Interviewer: The target is a bacterial protein containing a DUF4440 domain, and the binder is a nanobody. Both chains are numbered sequentially, without an antibody numbering scheme.

Target: MNKSKILSFILVSSCLLFADDKAEVEDLVKKHYSYQNNKNWKKFVTTLSSDGTMNGDSNGSFWYLQESTVSAWTEGQEPGNKFNFNPRYIEVDVLEKNKVAVAYYYLVGSYTINGVEKNDYRTRVSQIFVKENGEWKVKSGHFTPLHSGSGIPN

Starting nanobody: QVQLQESGGGLVQAGGSLRLSCAASGSIFSNNVMGWYRQAPGKQRELVAAIFSRDRTMYANSVKGRFTISRDNAANTVYLQMNSLKPEDTAVYYCNVRLFFQGAPAIDYWGQGTQVTVSS

Folding the sequences together gives this model.
């Protein structure tokens, strides 16, 4: 092979490796909310880093660390709490192959929390992912609320 | 259904000390953010101190070095040790627990408040 074909092969292989990571991270984002929507807390915590997650809440109050245990995500919840969140327009940036990625997306949906219903709640989200023992895990998330009708293409 | 009950407020002279306590009902204490806020007449409620998972703490600049937040997970109780009290610390002090969700707003539970009055 000449130098041009060798270089082209290397670039294509690198793109395919990042595309594998991108697809795996995108799938994890979808599963993460699917498990929360279904109240499958056992599977939900398997999407999280074993070292816990650092999060910025959508009220904009704090950075907080949450343990990756069922009890951490269920303590204090009312039985009637519901979530129906769907991530849209997911963009994944693989910062280091097989190690670190970031996803950017819009989260759209509804919730009932302690009897309070909201039918069209939207946030812009950035999430950081790390690969642990061959599996991608959520490491951090930052949720910025979108007030009335802005920011999301139809 | 989470209930918070503050105690330990009162009248104290400047330079004195008070210890506030907040007992929480239910098993939400060890994995949630708990805090103390205060509100003086005519002012907005402001954060005084918060305690997070793994005992990380945060303080308002006006109380750093004078106030210490701590908790006893077995007793479901959070404390605020207030030393070197000043007249500007006079306020109603509220205990808080905050629950977090992925994608939804956090929810706050508040106590009824306890009055702290610092005389000069």
């Amino acid at each position: 092979m000449n130098k041009s074909k060798i270089l082209s092969f290397i670039l294509v292989s690198s793109c395919l490796l990042f595309a594998d990571d991108k697809a795996e991270v995108e799938d994890l984002v979808k599963k993460h909310y699917s498990y929360q929507n279904n109240k499958n807390w056992k599977k939900f915590v398997t999407t999280l880093s074993s070292d816990g997650t650092m999060n910025g809440d959508s009220n904009g109050s704090f950075w907080y660390l949450q343990e990756s245990t069922v009890s951490a995500w269920t303590e204090g919840q009312e039985p009637g709490n519901k979530f129906n969140f769907n991530p849209r327009y997911i963009e994944v940036d693989v910062l280091e192959k097989n190690k670190v990625a970031v996803a950017y997306y819009y989260l759209v949906g509804s919730y009932t929390i302690n009897g309070v219903e909201k039918n069209d709640y939207r946030t812009r989200v950035s999430q950081i992912f790390v690969k642990e023992n061959g599996e991608w895990k959520v490491k951090s998330g930052h949720f910025t609320p979108l007030h009335s009708g802005s920011g999301i293409p139809n | 259904q989470v209930q918070l009950q503050e105690s330990g407020g009162g009248l104290v002279q400047a330079g004195g000390s008070l210890r506030l306590s907040c007992a929480a009902s239910g098993s939400i204490f060890s994995n949630n953010v708990m805090g103390w806020y205060r509100q003086a007449p005519g002012k907005q409620r402001e954060l005084v101190a918060a305690i997070f998972s793994r005992d990380r703490t945060m303080y308002a600049n006006s109380v750093k070095g004078r106030f210490t937040i701590s908790r006893d997970n077995a007793a479901n109780t959070v404390y605020l040790q207030m030393n070197s009290l000043k007249p500007e610390d006079t306020a109603v002090y509220y205990c808080n627990v905050r629950l977090f969700f992925q994608g939804a707003p956090a929810i706050d539970y508040w106590g009824q408040g306890t009055q702290v009055t610092v005389s000069s």

Where does the nanobody sit?

Designer: Its CDR3 reaches among the target's H32, Q36, W73, F83 and F143. CDR2 lies against the target's F62 to E67 stretch, and CDR1 near E75. All structures and binding outcomes here are computed, not measured.

Interviewer: Would the P105A variant be predicted to bind less well than the starting sequence?

Designer: Yes, less well. This CDR3 proline rests against the target's N59, Y111 and Y121. Alanine keeps N59 and adds a backbone hydrogen bond to S58, but that probably cannot repay losing both tyrosines.

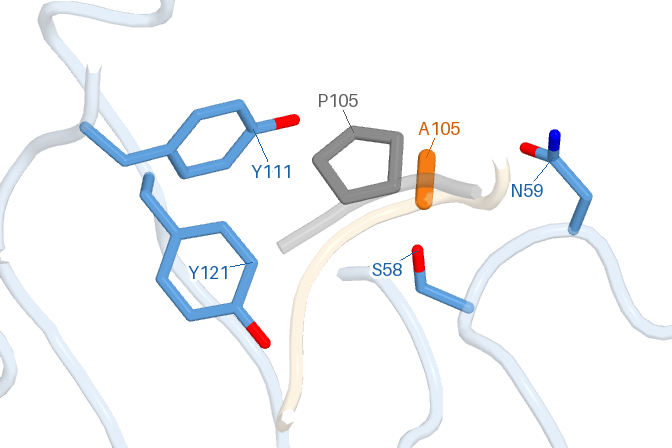
P105A, with the old side chain gray, the new one orange, and target S58, N59, Y111 and Y121 blue. Dashes in these pictures mark polar contacts in a single prediction; the text goes by what most predictions agree on, which may be fewer bonds.

Interviewer: Does F100H+Q102D, in CDR3, bind less well in the model?

Designer: Yes, far less well. H100 keeps the target's Y64 but loses D57. D102 still hydrogen-bonds to target H32, yet gives up N55 and F143. Aspartate may be too short here, though either substitution could be responsible.

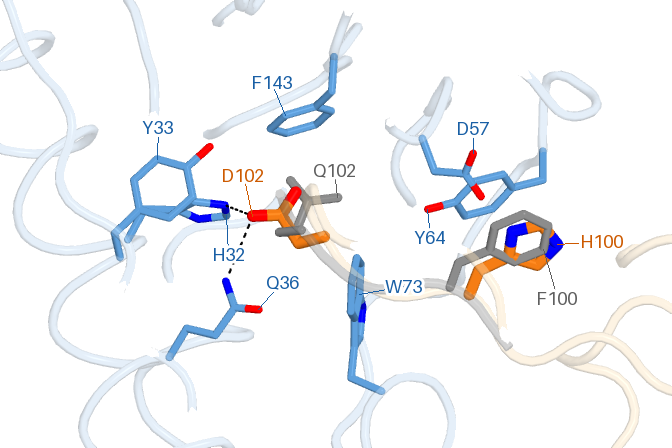
F100H+Q102D beside target H32, Q36, D57, Y64, W73 and F143.

Interviewer: Would S27E+F101L be expected to mature affinity?

Designer: No, predicted affinity erodes sharply. In CDR1, S27 only grazes the target's E75, and glutamate finds no stable partner. In CDR3, leucine keeps target Q77 and I113 but loses F83. Lost aromatic packing could matter, as could extra negative charge near an acidic loop.

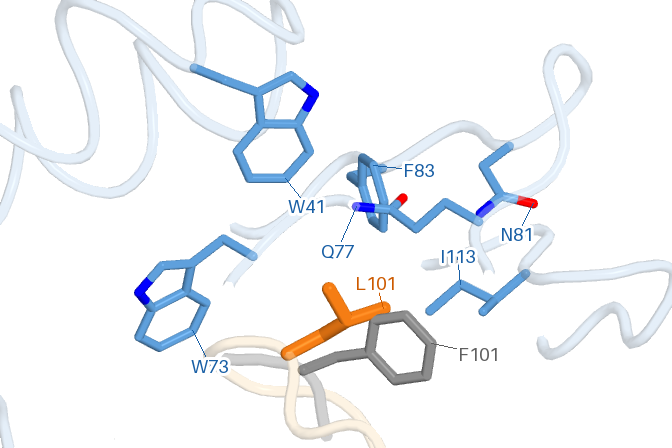
F101L beside target W73, Q77, F83 and I113.

Interviewer: Does G103W+A104M weaken or strengthen the modelled grip?

Designer: It weakens it. Tryptophan replaces a lightly touching glycine and contacts the target's F83, F85, Y111, I113 and F143. However, M104 lacks alanine's contacts with F83 and F85, and binder Q102 loses its backbone bond to target Q36. The added bulk may displace the loop.

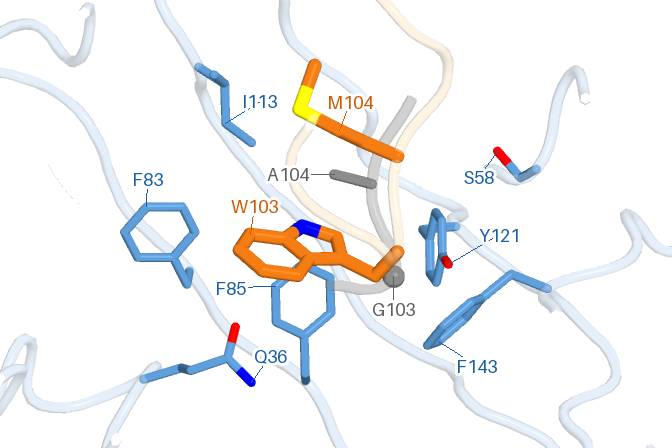
G103W+A104M beside target Q36, F83, F85, I113 and F143.

Interviewer: What is the predicted net effect of S30A+R56Y?

Designer: A net loss. CDR1 position 30 has no lasting contact either way, and CDR2 position 56 merely goes from brushing target W63 to brushing L65. The contacts don't explain this result.

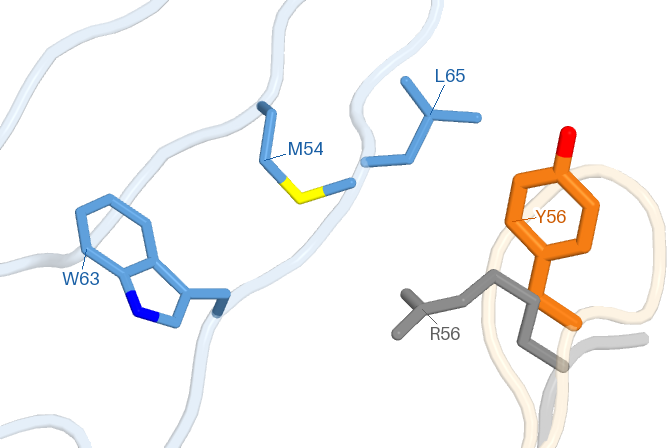
R56Y beside target M54, W63 and L65.

Interviewer: Does F101L+I107Q make a better binder in the prediction?

Designer: No, a worse one. This time leucine keeps the target's Q77, F83 and I113, and CDR3's Q107 still touches I113. A smaller residue at 101 and a polar one at 107 may cover that greasy surface less well. The starting design remains the parent sequence.

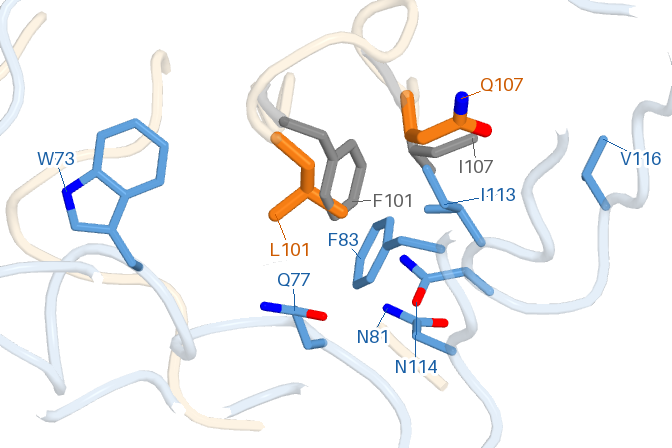
F101L+I107Q beside target Q77, F83, I113 and V116.

Interviewer: Would Q102E be expected to bind less well than the parent sequence?

Designer: No, it is predicted to bind better, and it is carried forward. Glutamate keeps the target's H32, W73 and F143, drops N55 and F44, and hydrogen-bonds to Q36 through its side chain instead of its backbone. Its carboxylate plausibly suits those donors, with a reach that aspartate lacks.

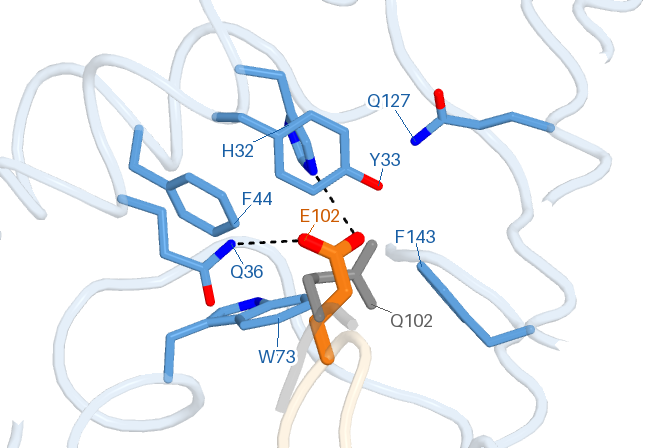
Q102E beside target H32, Q36, F44, W73 and F143.

Interviewer: Does F101W+P105D bind less well in the model?

Designer: No, it binds better, and both substitutions join the parent sequence. F101 is by now touching only target Q77 and I113, while tryptophan adds W41, W73, F83 and a hydrogen bond to Q36. P105 is down to target N59 alone, while aspartate adds hydrogen bonds to S58 and Y111 and a salt bridge with K118. Both look useful, but their shares can't be separated.

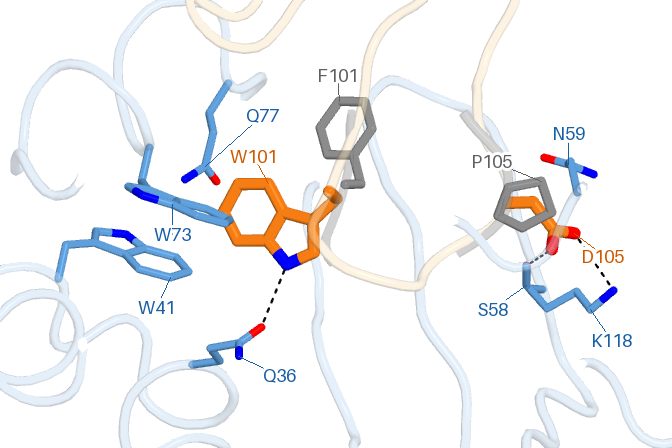
F101W+P105D beside target Q36, W41, S58, W73 and K118.

Interviewer: Would S53L+W101H count as affinity-maturing in the prediction?

Designer: No, it erodes affinity. In CDR2, leucine trades serine's hydrogen bond to the target's L65 backbone for packing against M54 and L65. Histidine keeps most of tryptophan's partners and hydrogen-bonds to target Q77, but its smaller ring may fill the pocket less well.

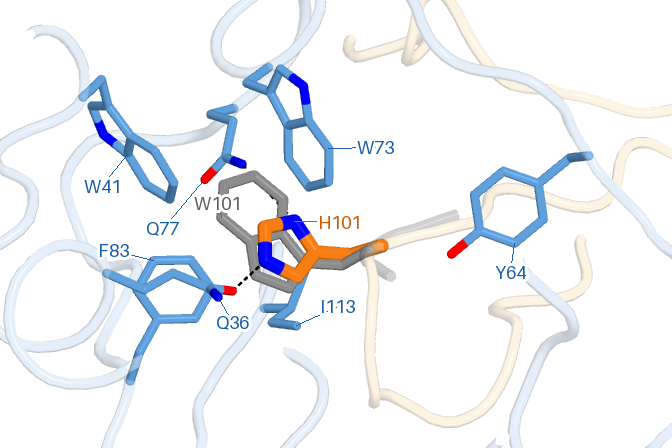
W101H beside target Q36, W41, W73, Q77 and F83.

Interviewer: Is F52M+W101Q expected to weaken or strengthen the grip?

Designer: Weaken it. CDR2's F52 lies against the target's F62, which methionine hardly reaches. Glutamine hydrogen-bonds to target Q36 and Q77 but loses W41 and W73. Both substitutions remove aromatic packing, a likely cost.

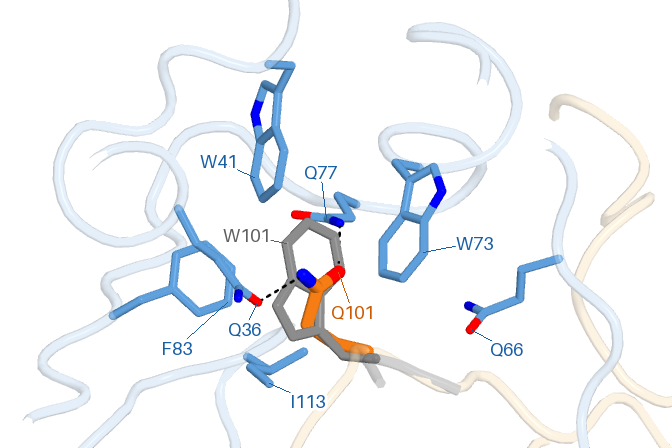
W101Q beside target Q36, W41, W73 and Q77.

Interviewer: What is the computed net effect of F29T?

Designer: Essentially none, so the parent sequence keeps F29. This CDR1 phenylalanine touches the target's G76, Q77, I113 and N114, whereas threonine touches just E75. Those contacts seem dispensable, or are offset by a new hydrogen bond from binder N31 to target Q66.

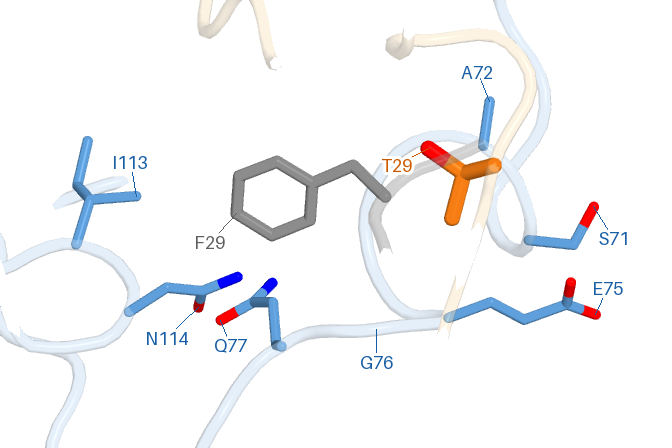
F29T beside target E75, G76, Q77, I113 and N114.

Interviewer: Does R98E+F100K, in CDR3, make a better binder in the model?

Designer: Yes, and the pair is carried forward. Phenylalanine simply lies against the target's D57 and Y64. Lysine keeps Y64, forms a salt bridge with D57 and hydrogen-bonds to the F62 backbone. E98 loses arginine's contacts with target S61 and F62 and puts like charge near D57. Lysine therefore looks the likelier source of the gain, though neither is tested alone.

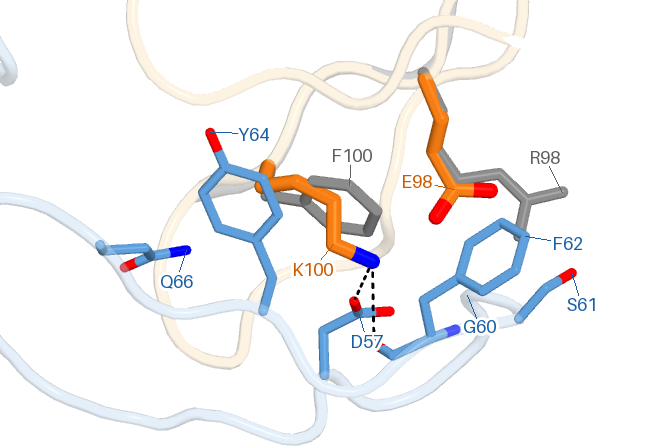
R98E+F100K beside target D57, S61, F62 and Y64.

Interviewer: Would W101M+G103S be predicted to bind less well than the parent sequence?

Designer: Yes, less well. Serine preserves glycine's backbone bonds to the target's S58 and Y121 and adds contact with F143. Methionine loses target W73, I113 and the Q36 hydrogen bond, which makes it the more obvious suspect.

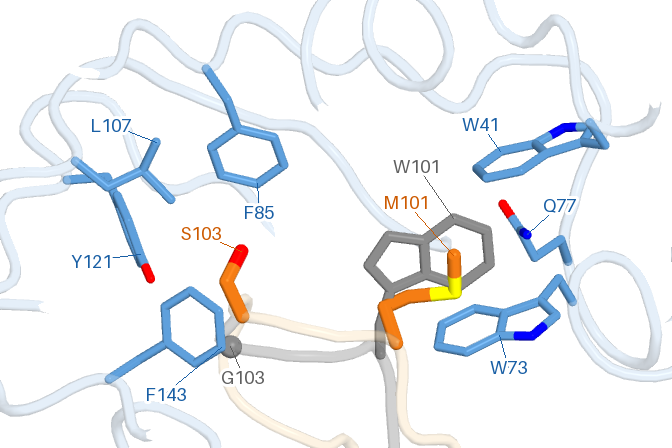
W101M+G103S beside target W41, W73, Q77, Y121 and F143.

Interviewer: Does A104G bind less well in the prediction?

Designer: Yes, less well. Alanine's methyl group sits against the target's Y111, which glycine only skims. Removing it probably costs packing and may loosen CDR3.

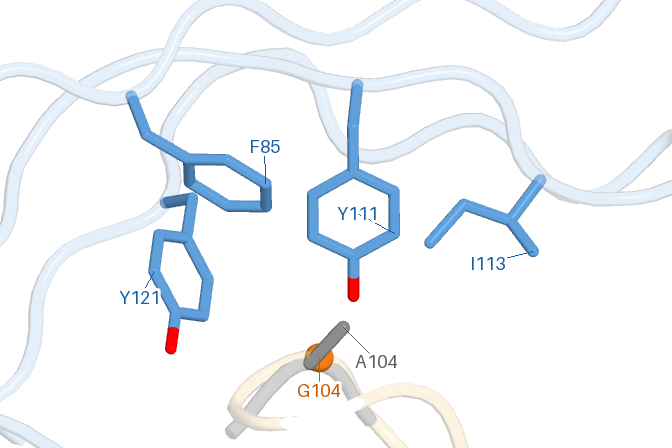
A104G beside target F85, Y111, I113 and Y121.

Interviewer: Would S30E+K100I be expected to mature affinity?

Designer: No, predicted affinity falls. Serine's hydrogen bond to the target's E75 gives way to two neighboring negative charges. Isoleucine keeps target Y64 but loses the D57 salt bridge and the bond to the F62 backbone. Both substitutions seem poorly matched to these acidic partners.

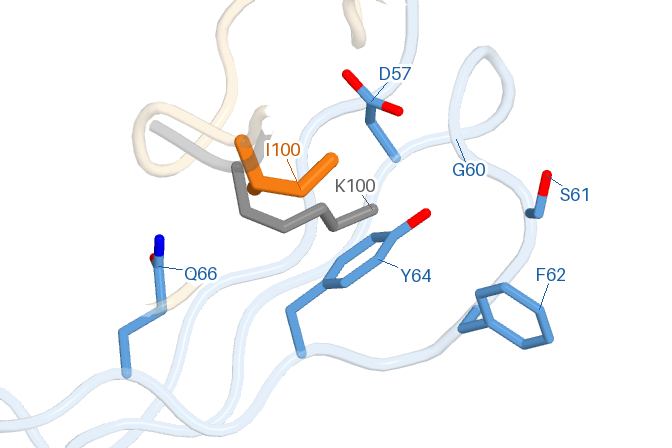
K100I beside target D57, F62, Y64 and Q66.

Interviewer: Which design comes out best overall?

Designer: The one carrying R98E+F100K+F101W+Q102E+P105D, all in CDR3. It is predicted to bind far better than the starting nanobody, with a confidently modelled interface.

Final nanobody: QVQLQESGGGLVQAGGSLRLSCAASGSIFSNNVMGWYRQAPGKQRELVAAIFSRDRTMYANSVKGRFTISRDNAANTVYLQMNSLKPEDTAVYYCNVELKWEGADAIDYWGQGTQVTVSS

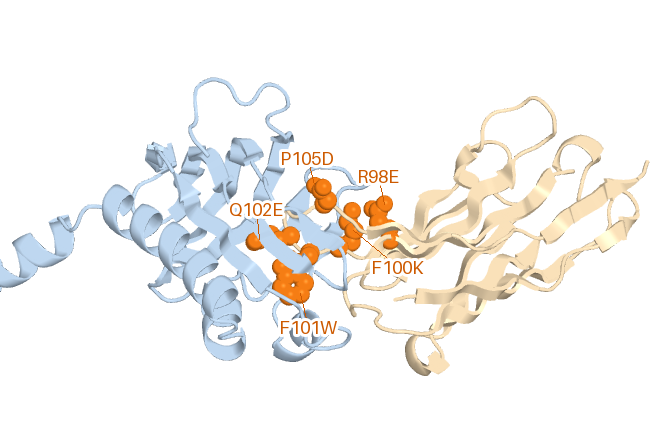
The final complex, with the target pale blue, the binder pale orange, and side chains that differ from the start as orange spheres.

Interviewer: What does this target want from a binder?

Designer: The predictions favor a CDR3 that pairs aromatic filling with well-placed charges. They favor tryptophan at 101, among the target's W41, W73 and F83, and glutamate at 102, reaching H32 and Q36. They also favor lysine at 100 facing target D57, and aspartate at 105 facing S58 and K118. Between these, glycine at 103 supplies backbone bonds and alanine at 104 meets target Y111. In CDR2, the best design keeps F52 against target F62 and Y64, and R54 paired with E67, while CDR1's position 29 tolerates threonine.

The predictions disfavor glycine at 104 and alanine at 105. Designs also fare worse with smaller residues at 101, aspartate at 102, bulk at 103 and 104, or CDR1 glutamates near the target's E75. That evidence comes from paired substitutions, as does the support for K100, W101 and D105, so it is less certain than the case for E102 and A104.